The target is an acyl carrier protein from Desulfoluna.

Target sequence: MTVLGKIQATLADILDVDAENIGTETYLFRDLDVESIDLLELAVSLSSEFNIDVNDDEVFLKTLRVYLSEPGDHITDTRAYLMEKYPYLTASRVDEILADQEGGPVLKVKDIADYVTWRSDAA

Starting nanobody (VHH), numbered sequentially rather than by an antibody scheme: QVQLQESGGGLVEAGGSLRLSCLGSGLDLDRYVGGWFRQAPGKEREFVASILWSRDRTNYADSVKGRFTISRDNAKNTVYLQMSSLKPEDTAVYYCAGKQIGQPYVWGQGTQVTVSS

A model of the two together, with the target as the first chain:
Amino acid sequence: MTVLGKIQATLADILDVDAENIGTETYLFRDLDVESIDLLELAVSLSSEFNIDVNDDEVFLKTLRVYLSEPGDHITDTRAYLMEKYPYLTASRVDEILADQEGGPVLKVKDIADYVTWRSDAA
Amino acid sequence: QVQLQESGGGLVEAGGSLRLSCLGSGLDLDRYVGGWFRQAPGKEREFVASILWSRDRTNYADSVKGRFTISRDNAKNTVYLQMSSLKPEDTAVYYCAGKQIGQPYVWGQGTQVTVSS
């Protein structure tokens, strides 16, 4: 069972939907309409299934939207900052996120899988 | 501020039963997962069971499925762990834990469970 497959099954169970409808490019918020309580259940399930300490702020990109929307002179290179802040994201994924923000929350299933893989290796 | 207090630990014979309680204060129950972890001497702390309060949704470690039951009591702000068919390998300090969205885990002080053969 792949990391992605386990995450798909977990999401399907939490949301009571068919796992067949959950792909790598599926948005958690835009496509699956997840709520904060679903994310809490997901974080706990990932922690137990993969035996890792899941950090909500890291995995769900919660501070990303707050950071990018705040006024101020925080960063001269937003791309570099996000790659440092979220080391499990590829450069390509960061570019995609920066181009995609006006569509709403950007979190995808593949980001969860990449986080779990990264956290498991770093543990 | 969230605070958790365990009770109900003790010494019990193999095959016996024990009920642990976790009293919580300062909880936002609509957005709360309560749980139990345990740590045996010389081992890492491991997950035992969890319950999503608002949906009464439970999860269990494979090692305890069918023997342990987690539940909650809204009137008492309490999470329970009913342990049955206890084995010597269940001997550990049991910790109540709580998780709210965007917050770190909150831990109780632990209660010793000892299962004699």

All structures and outcomes here are computed predictions, and none has been tested in the lab.

## Variant 1: Y105E

With Y105E in the binder's CDR3, the modelled interface deteriorates. The swap replaces an aromatic ring with a negative charge, which could be unwelcome on a target this acidic. That is only a guess, since neither version docks in a reliable position. The starting nanobody remains the best design so far.

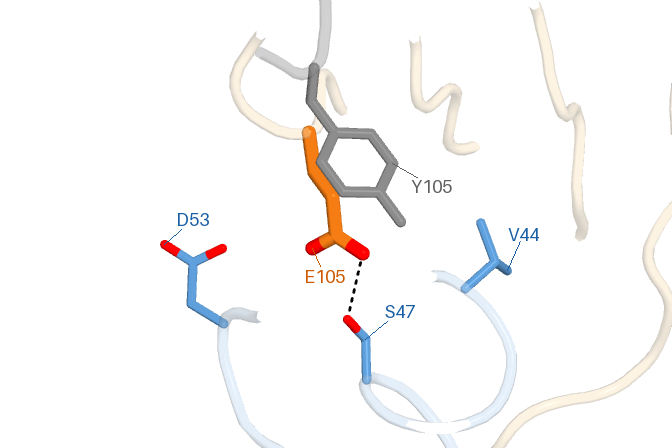
Y105E near target Val44, Ser47 and Asp53, with the old side chain in gray, the new one in orange and target residues in blue. Only one of the repeated predictions is pictured each time, with dashes for its possible hydrogen bonds; only those that persist from model to model count as bonds in the text.

## Variant 2: K99Y

Predicted affinity decreases with K99Y, also in CDR3. Losing a positive charge may weaken attraction to the acidic target, but the placement is uncertain before and after, so no particular contact explains the result. Lys99 stays.

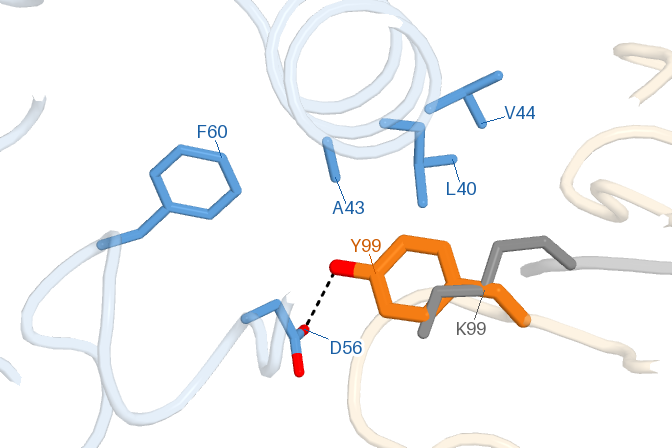
K99Y with target Leu40, Ala43, Val44, Asp56 and Phe60.

## Variant 3: R31I

R31I in CDR1 leaves the modelled interface about the same. Trading a long, charged side chain for a branched hydrophobic one still gives no dependable binding geometry, and the swap is dropped.

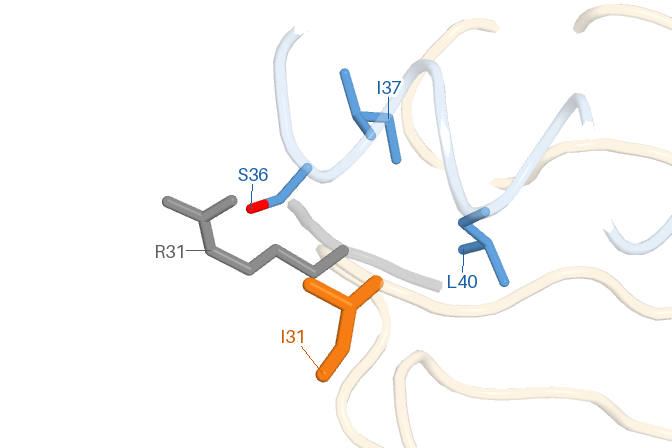
R31I with target Ser36, Ile37 and Leu40.

## Variant 4: L52E

The CDR2 swap L52E makes the modelled interface deteriorate. It puts a carboxylate in place of a hydrophobic side chain, so charge repulsion is a plausible cause. With the docking still unsettled, there are no trustworthy contacts to check that against, and Leu52 is retained.

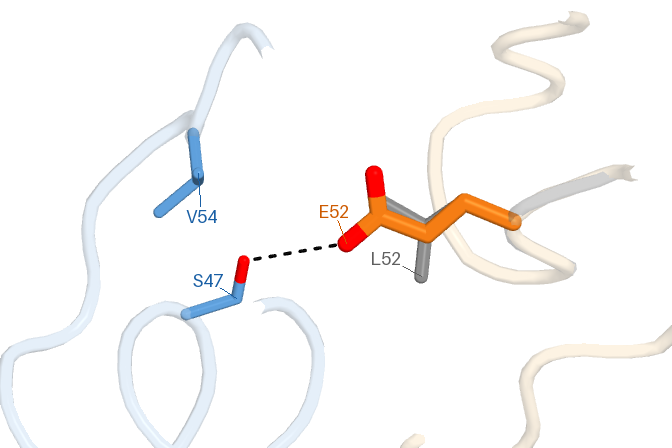
L52E with target Ser47 and Val54, the old binder overlaid on the new pose.

## Variant 5: G102A

Predicted affinity is essentially unchanged by G102A in CDR3. The glycine version has no reliable placement, whereas binder Ala102 makes a backbone hydrogen bond to target Asp56 and rests against Lys62. A methyl group may simply bury too little surface to pay off. The starting sequence is still the best design so far.

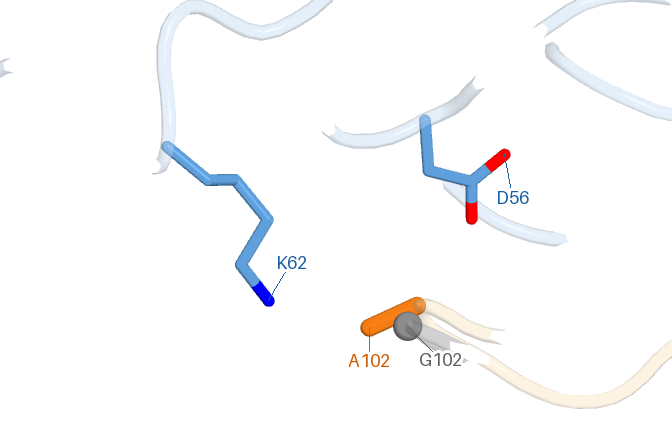
G102A with target Asp56 and Lys62.

## Variant 6: G102Y

With G102Y, the modelled interface improves greatly. Where the glycine version has no settled position, binder Tyr102 hydrogen-bonds through its backbone to target Asp56 and packs against Asp56, Asp57, Phe60 and Lys62.

Alanine makes the same backbone bond without the gain, so the ring is the likely difference. Tyrosine suits a mixed patch like this: its flat face can lie against a phenylalanine or the carbon stretch of a lysine, while its hydroxyl tolerates polar surroundings. This becomes the best design so far.

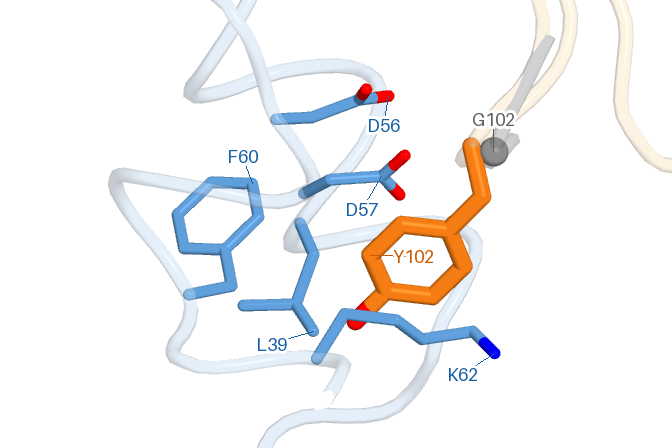
G102Y with target Leu39, Asp56, Asp57, Phe60 and Lys62.

## Variant 7: Y102N

Y102N decreases predicted affinity. Binder Asn102 keeps the backbone bond and the contact with target Lys62, even adding a hydrogen bond to that lysine, but no longer packs against Asp56, Asp57 or Phe60.

Other contacts shift too. Binder Ile101 leaves target Leu39 and Asp56 for Ser36, binder Arg55 trades its salt bridge with Glu41 for one with Glu35, and binder Arg57 gains a hydrogen bond to the Asp13 backbone. The new polar contacts apparently cannot replace the ring's packing, so Tyr102 stays.

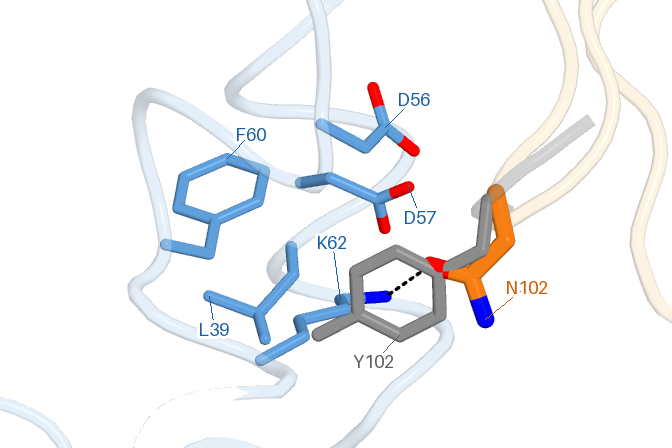
Y102N with target Leu39, Asp56, Asp57, Phe60 and Lys62.

## Variant 8: D30Q

The modelled interface is about the same after D30Q in CDR1. Both aspartate and glutamine only graze target Ile37, which may be why removing the charge matters so little. Binder Arg57 picks up a hydrogen bond to the target's Asp13 backbone without evident benefit. The swap is not kept.

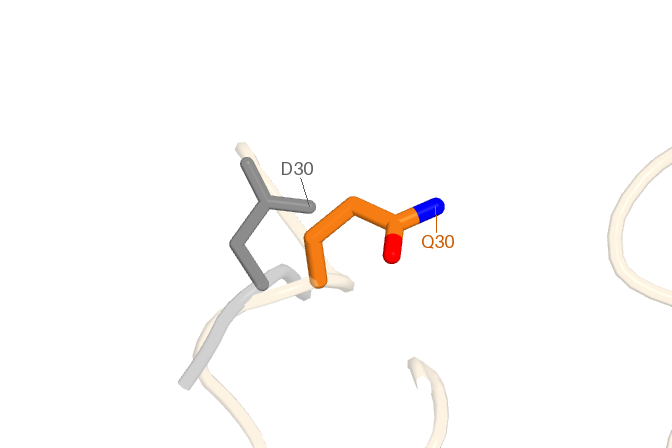
D30Q, with no target residue close enough to be drawn.

## Variant 9: L52I

L52I makes no real difference to predicted affinity. Leucine and isoleucine are equally large and similarly hydrophobic, and both sit against target Ile37 and Glu41. Moving the branch point alone seems to achieve little, and Leu52 remains.

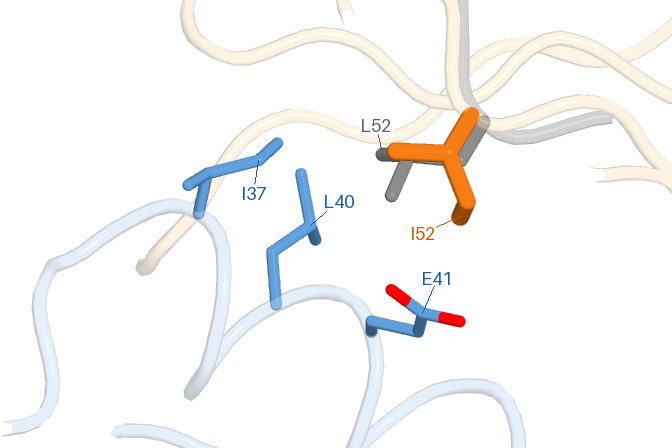
L52I with target Ile37, Leu40 and Glu41.

## Variant 10: I101L

The modelled interface improves with I101L in CDR3. Binder Ile101 packs against target Leu39, Leu40, Asp56 and Phe60, and leucine keeps those contacts while also reaching Ser36. Because leucine branches farther from the backbone, it probably fits this largely hydrophobic patch more snugly. Leu101 joins Tyr102 in the best design so far.

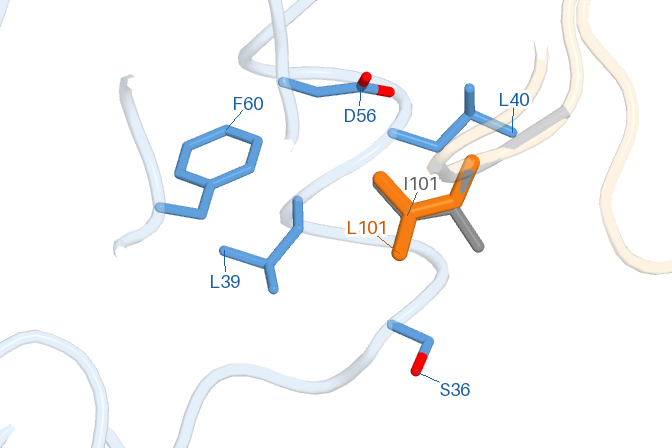
I101L with target Ser36, Leu39, Leu40, Asp56 and Phe60.

## Variant 11: L52V

Predicted affinity increases with L52V. Valine touches the same target residues as leucine, Ile37 and Glu41, and binder Lys99 now packs against target Leu40. Since isoleucine brought no gain, smaller size is a likelier explanation than branching: a shorter hydrophobic side chain may let the surfaces settle closer. Val52 is carried forward.

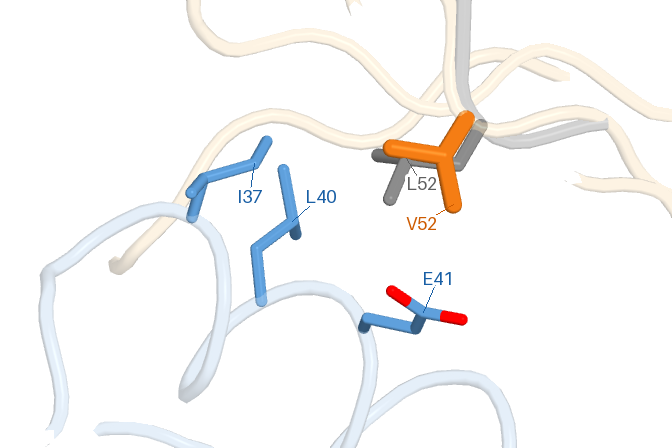
L52V with target Ile37, Leu40 and Glu41.

## Variant 12: V33I

After V33I in CDR1, predicted affinity holds roughly steady. Binder Val33 already lies against target Leu40 and Val44, a natural hydrophobic match. Isoleucine keeps both and extends to Glu41, but an extra carbon beside a charged residue appears to add little. Val33 stays.

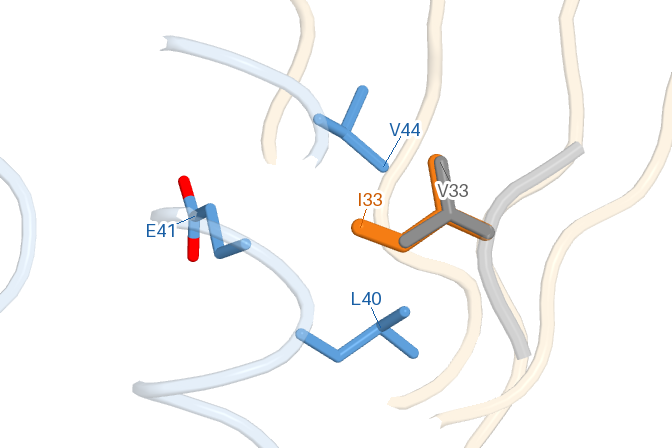
V33I with target Leu40, Glu41 and Val44.

## Variant 13: L29P and R31N

L29P and R31N are made together in CDR1, and the modelled interface improves. The contacts do not explain why. Position 29 has no lasting contact with the target as either leucine or proline, and Asn31 just brushes target Ile37 and Leu40, as Arg31 does.

Proline could restrain the loop, or asparagine could sit more easily at the interface's edge, but neither swap is tested alone. Both enter the best design so far.

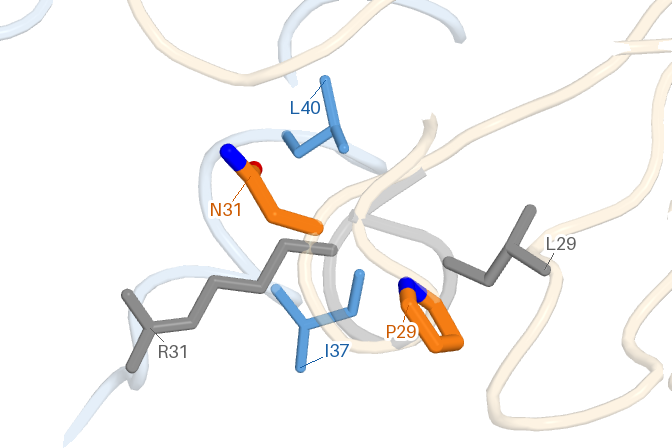
L29P and R31N with target Ile37 and Leu40.

## Variant 14: Y102K

Y102K causes a large decrease in predicted affinity. The backbone bond to target Asp56 survives, but the packing against Asp56, Asp57, Phe60 and Lys62 disappears, and binder Leu101 loses Phe60 as well. A positive charge might look attractive beside these aspartates, yet no salt bridge forms, and the flexible chain seems a poor substitute for a flat ring. Tyr102 is retained.

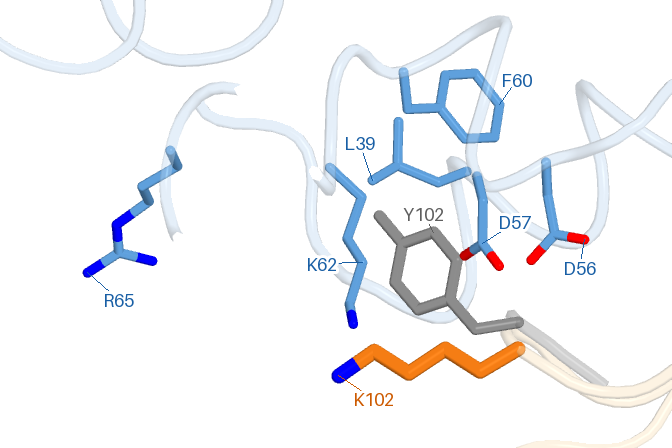
Y102K with target Leu39, Asp56, Asp57, Phe60, Lys62 and Arg65.

## Variant 15: V33Y and L101Y

When V33Y and L101Y are combined, the modelled interface deteriorates sharply. Binder Tyr33 touches target Leu40 and Val44, just as valine does. Binder Tyr101 keeps leucine's contacts with Ser36, Leu39 and Phe60 but loses Leu40 and Asp56, and the salt bridge from binder Arg55 to target Glu35 breaks.

The rings may be too bulky for sites that suit aliphatic side chains, although the loss cannot be assigned to either swap. Both are discarded.

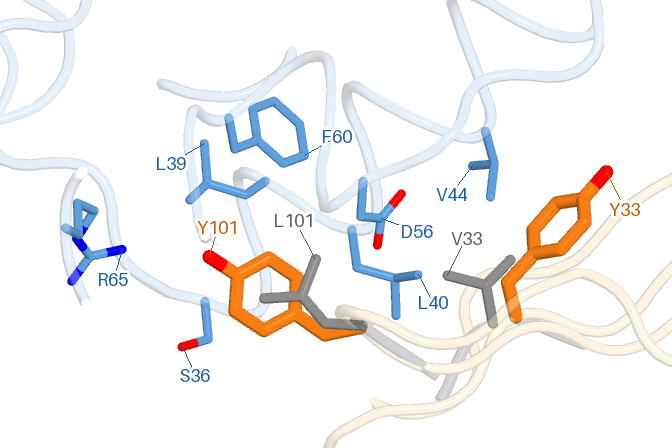
V33Y and L101Y with target Ser36, Leu39, Leu40, Val44, Asp56, Phe60 and Arg65.

## Variant 16: Y102V

Predicted affinity decreases steeply with Y102V. Valine preserves only the backbone bond to target Asp56 and makes none of tyrosine's packing contacts. Hydrophobic character alone does not seem sufficient here, presumably because a short side chain cannot span the patch from Asp57 to Phe60 and Lys62. The tyrosine stays.

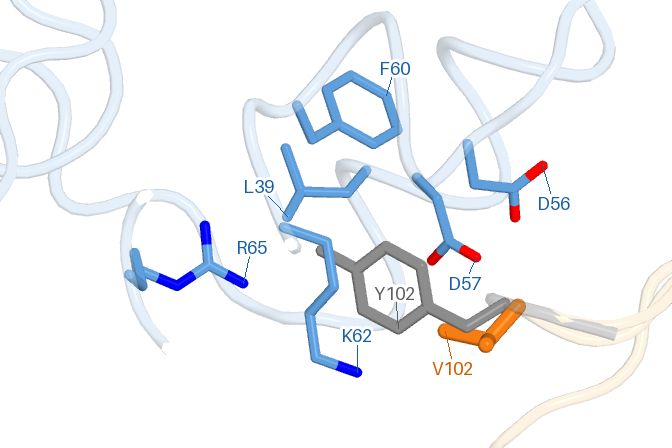
Y102V with target Leu39, Asp56, Asp57, Phe60, Lys62 and Arg65.

## Variant 17: V52N

With V52N, the modelled interface deteriorates. Asparagine still packs against target Ile37 and Glu41, and adds a hydrogen bond to Glu41. The likely cost is that an amide must shed water to sit beside the nonpolar Ile37, and the new bond does not repay it. The best design so far keeps Val52.

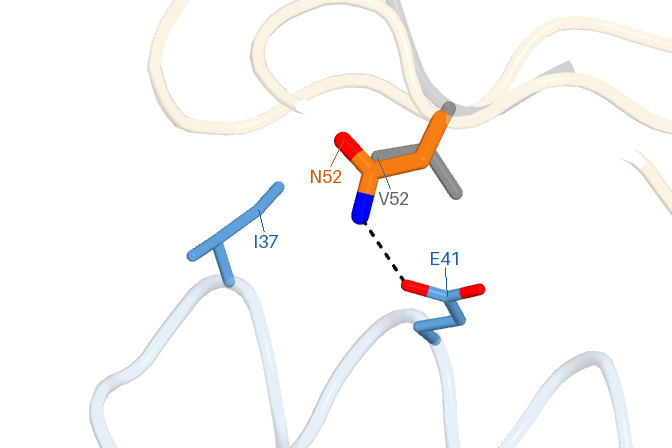
V52N with target Ile37 and Glu41.

## Variant 18: Y102A

Y102A brings a large decrease in predicted affinity. Again the backbone bond to target Asp56 persists while the ring's packing vanishes, and binder Arg57 also stops packing against target Glu41. Alanine amounts to removing the ring, so this supports the side chain as the main source of Tyr102's value. The swap is rejected.

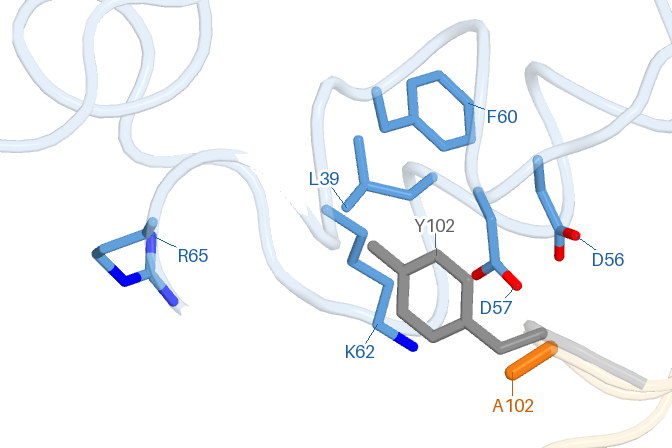
Y102A with target Leu39, Asp56, Asp57, Phe60, Lys62 and Arg65.

## Variant 19: Y32P

The modelled interface deteriorates substantially with Y32P in CDR1. Binder Tyr32 only skims target Ile37 and Leu40, and proline makes no consistent contact. Binder Arg55 loses its salt bridge to target Glu35, while Arg57 gains a hydrogen bond to the Asp13 backbone.

Such light direct contacts hardly account for the size of the loss. Proline may distort the loop next to binder Val33, or the tyrosine may support the nanobody's own structure. Tyr32 is kept.

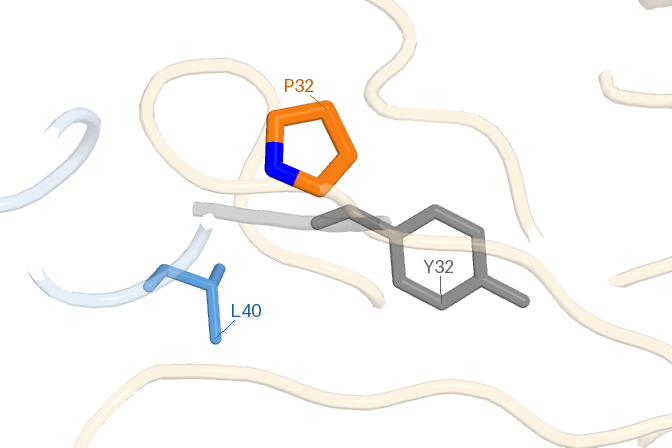
Y32P with target Leu40.

## The resulting design and what the target favors

The best design overall is variant 13, which carries L29P, R31N, L52V, I101L and G102Y. Its modelled interface is confidently placed and greatly improved over the start.

Final sequence: QVQLQESGGGLVEAGGSLRLSCLGSGLDPDNYVGGWFRQAPGKEREFVASIVWSRDRTNYADSVKGRFTISRDNAKNTVYLQMSSLKPEDTAVYYCAGKQLYQPYVWGQGTQVTVSS

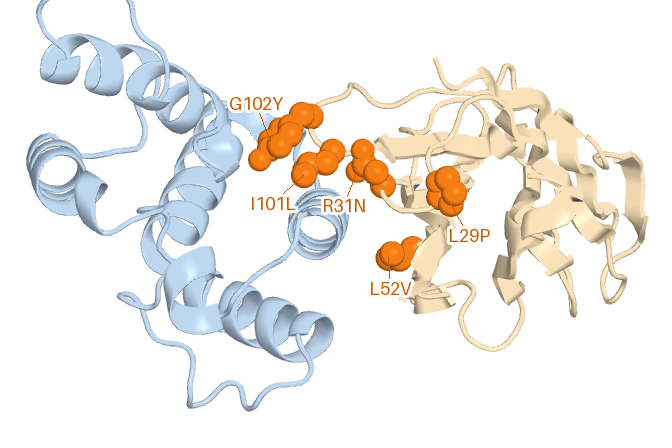
The whole final complex, with the target in pale blue, the binder in pale orange and side chains that differ from the start as orange spheres.

The predictions favor a broad ring at binder position 102, covering target Asp56, Asp57, Phe60 and Lys62, though tyrosine is the only aromatic tried there. Next door, they favor leucine at 101 against Ser36, Leu39, Leu40, Asp56 and Phe60. Compact hydrophobic residues extend the contact, with valine at 52 against Ile37 and Glu41, and valine or isoleucine at 33 against Leu40 and Val44. Framework Phe47 rests on target Ser48.

Around this core, the model pairs positive binder residues with the target's acids. Arg55 forms salt bridges with Glu35, Asp38 and Glu41, and Arg57 with Asp13 and Glu41. Lys99 pairs with Asp56 while packing against Leu40 and Val44. The arginines' importance is inferred from contacts alone, since neither is swapped.

The predictions argue against small or flexible replacements for Tyr102, polar residues at 52, proline at 32, and tyrosines at 33 and 101 together. Less certainly, they disfavor glutamate at 105 and tyrosine at 99. At both 52 and 102, they favor well-fitted packing over a polar side chain that offers an extra hydrogen bond.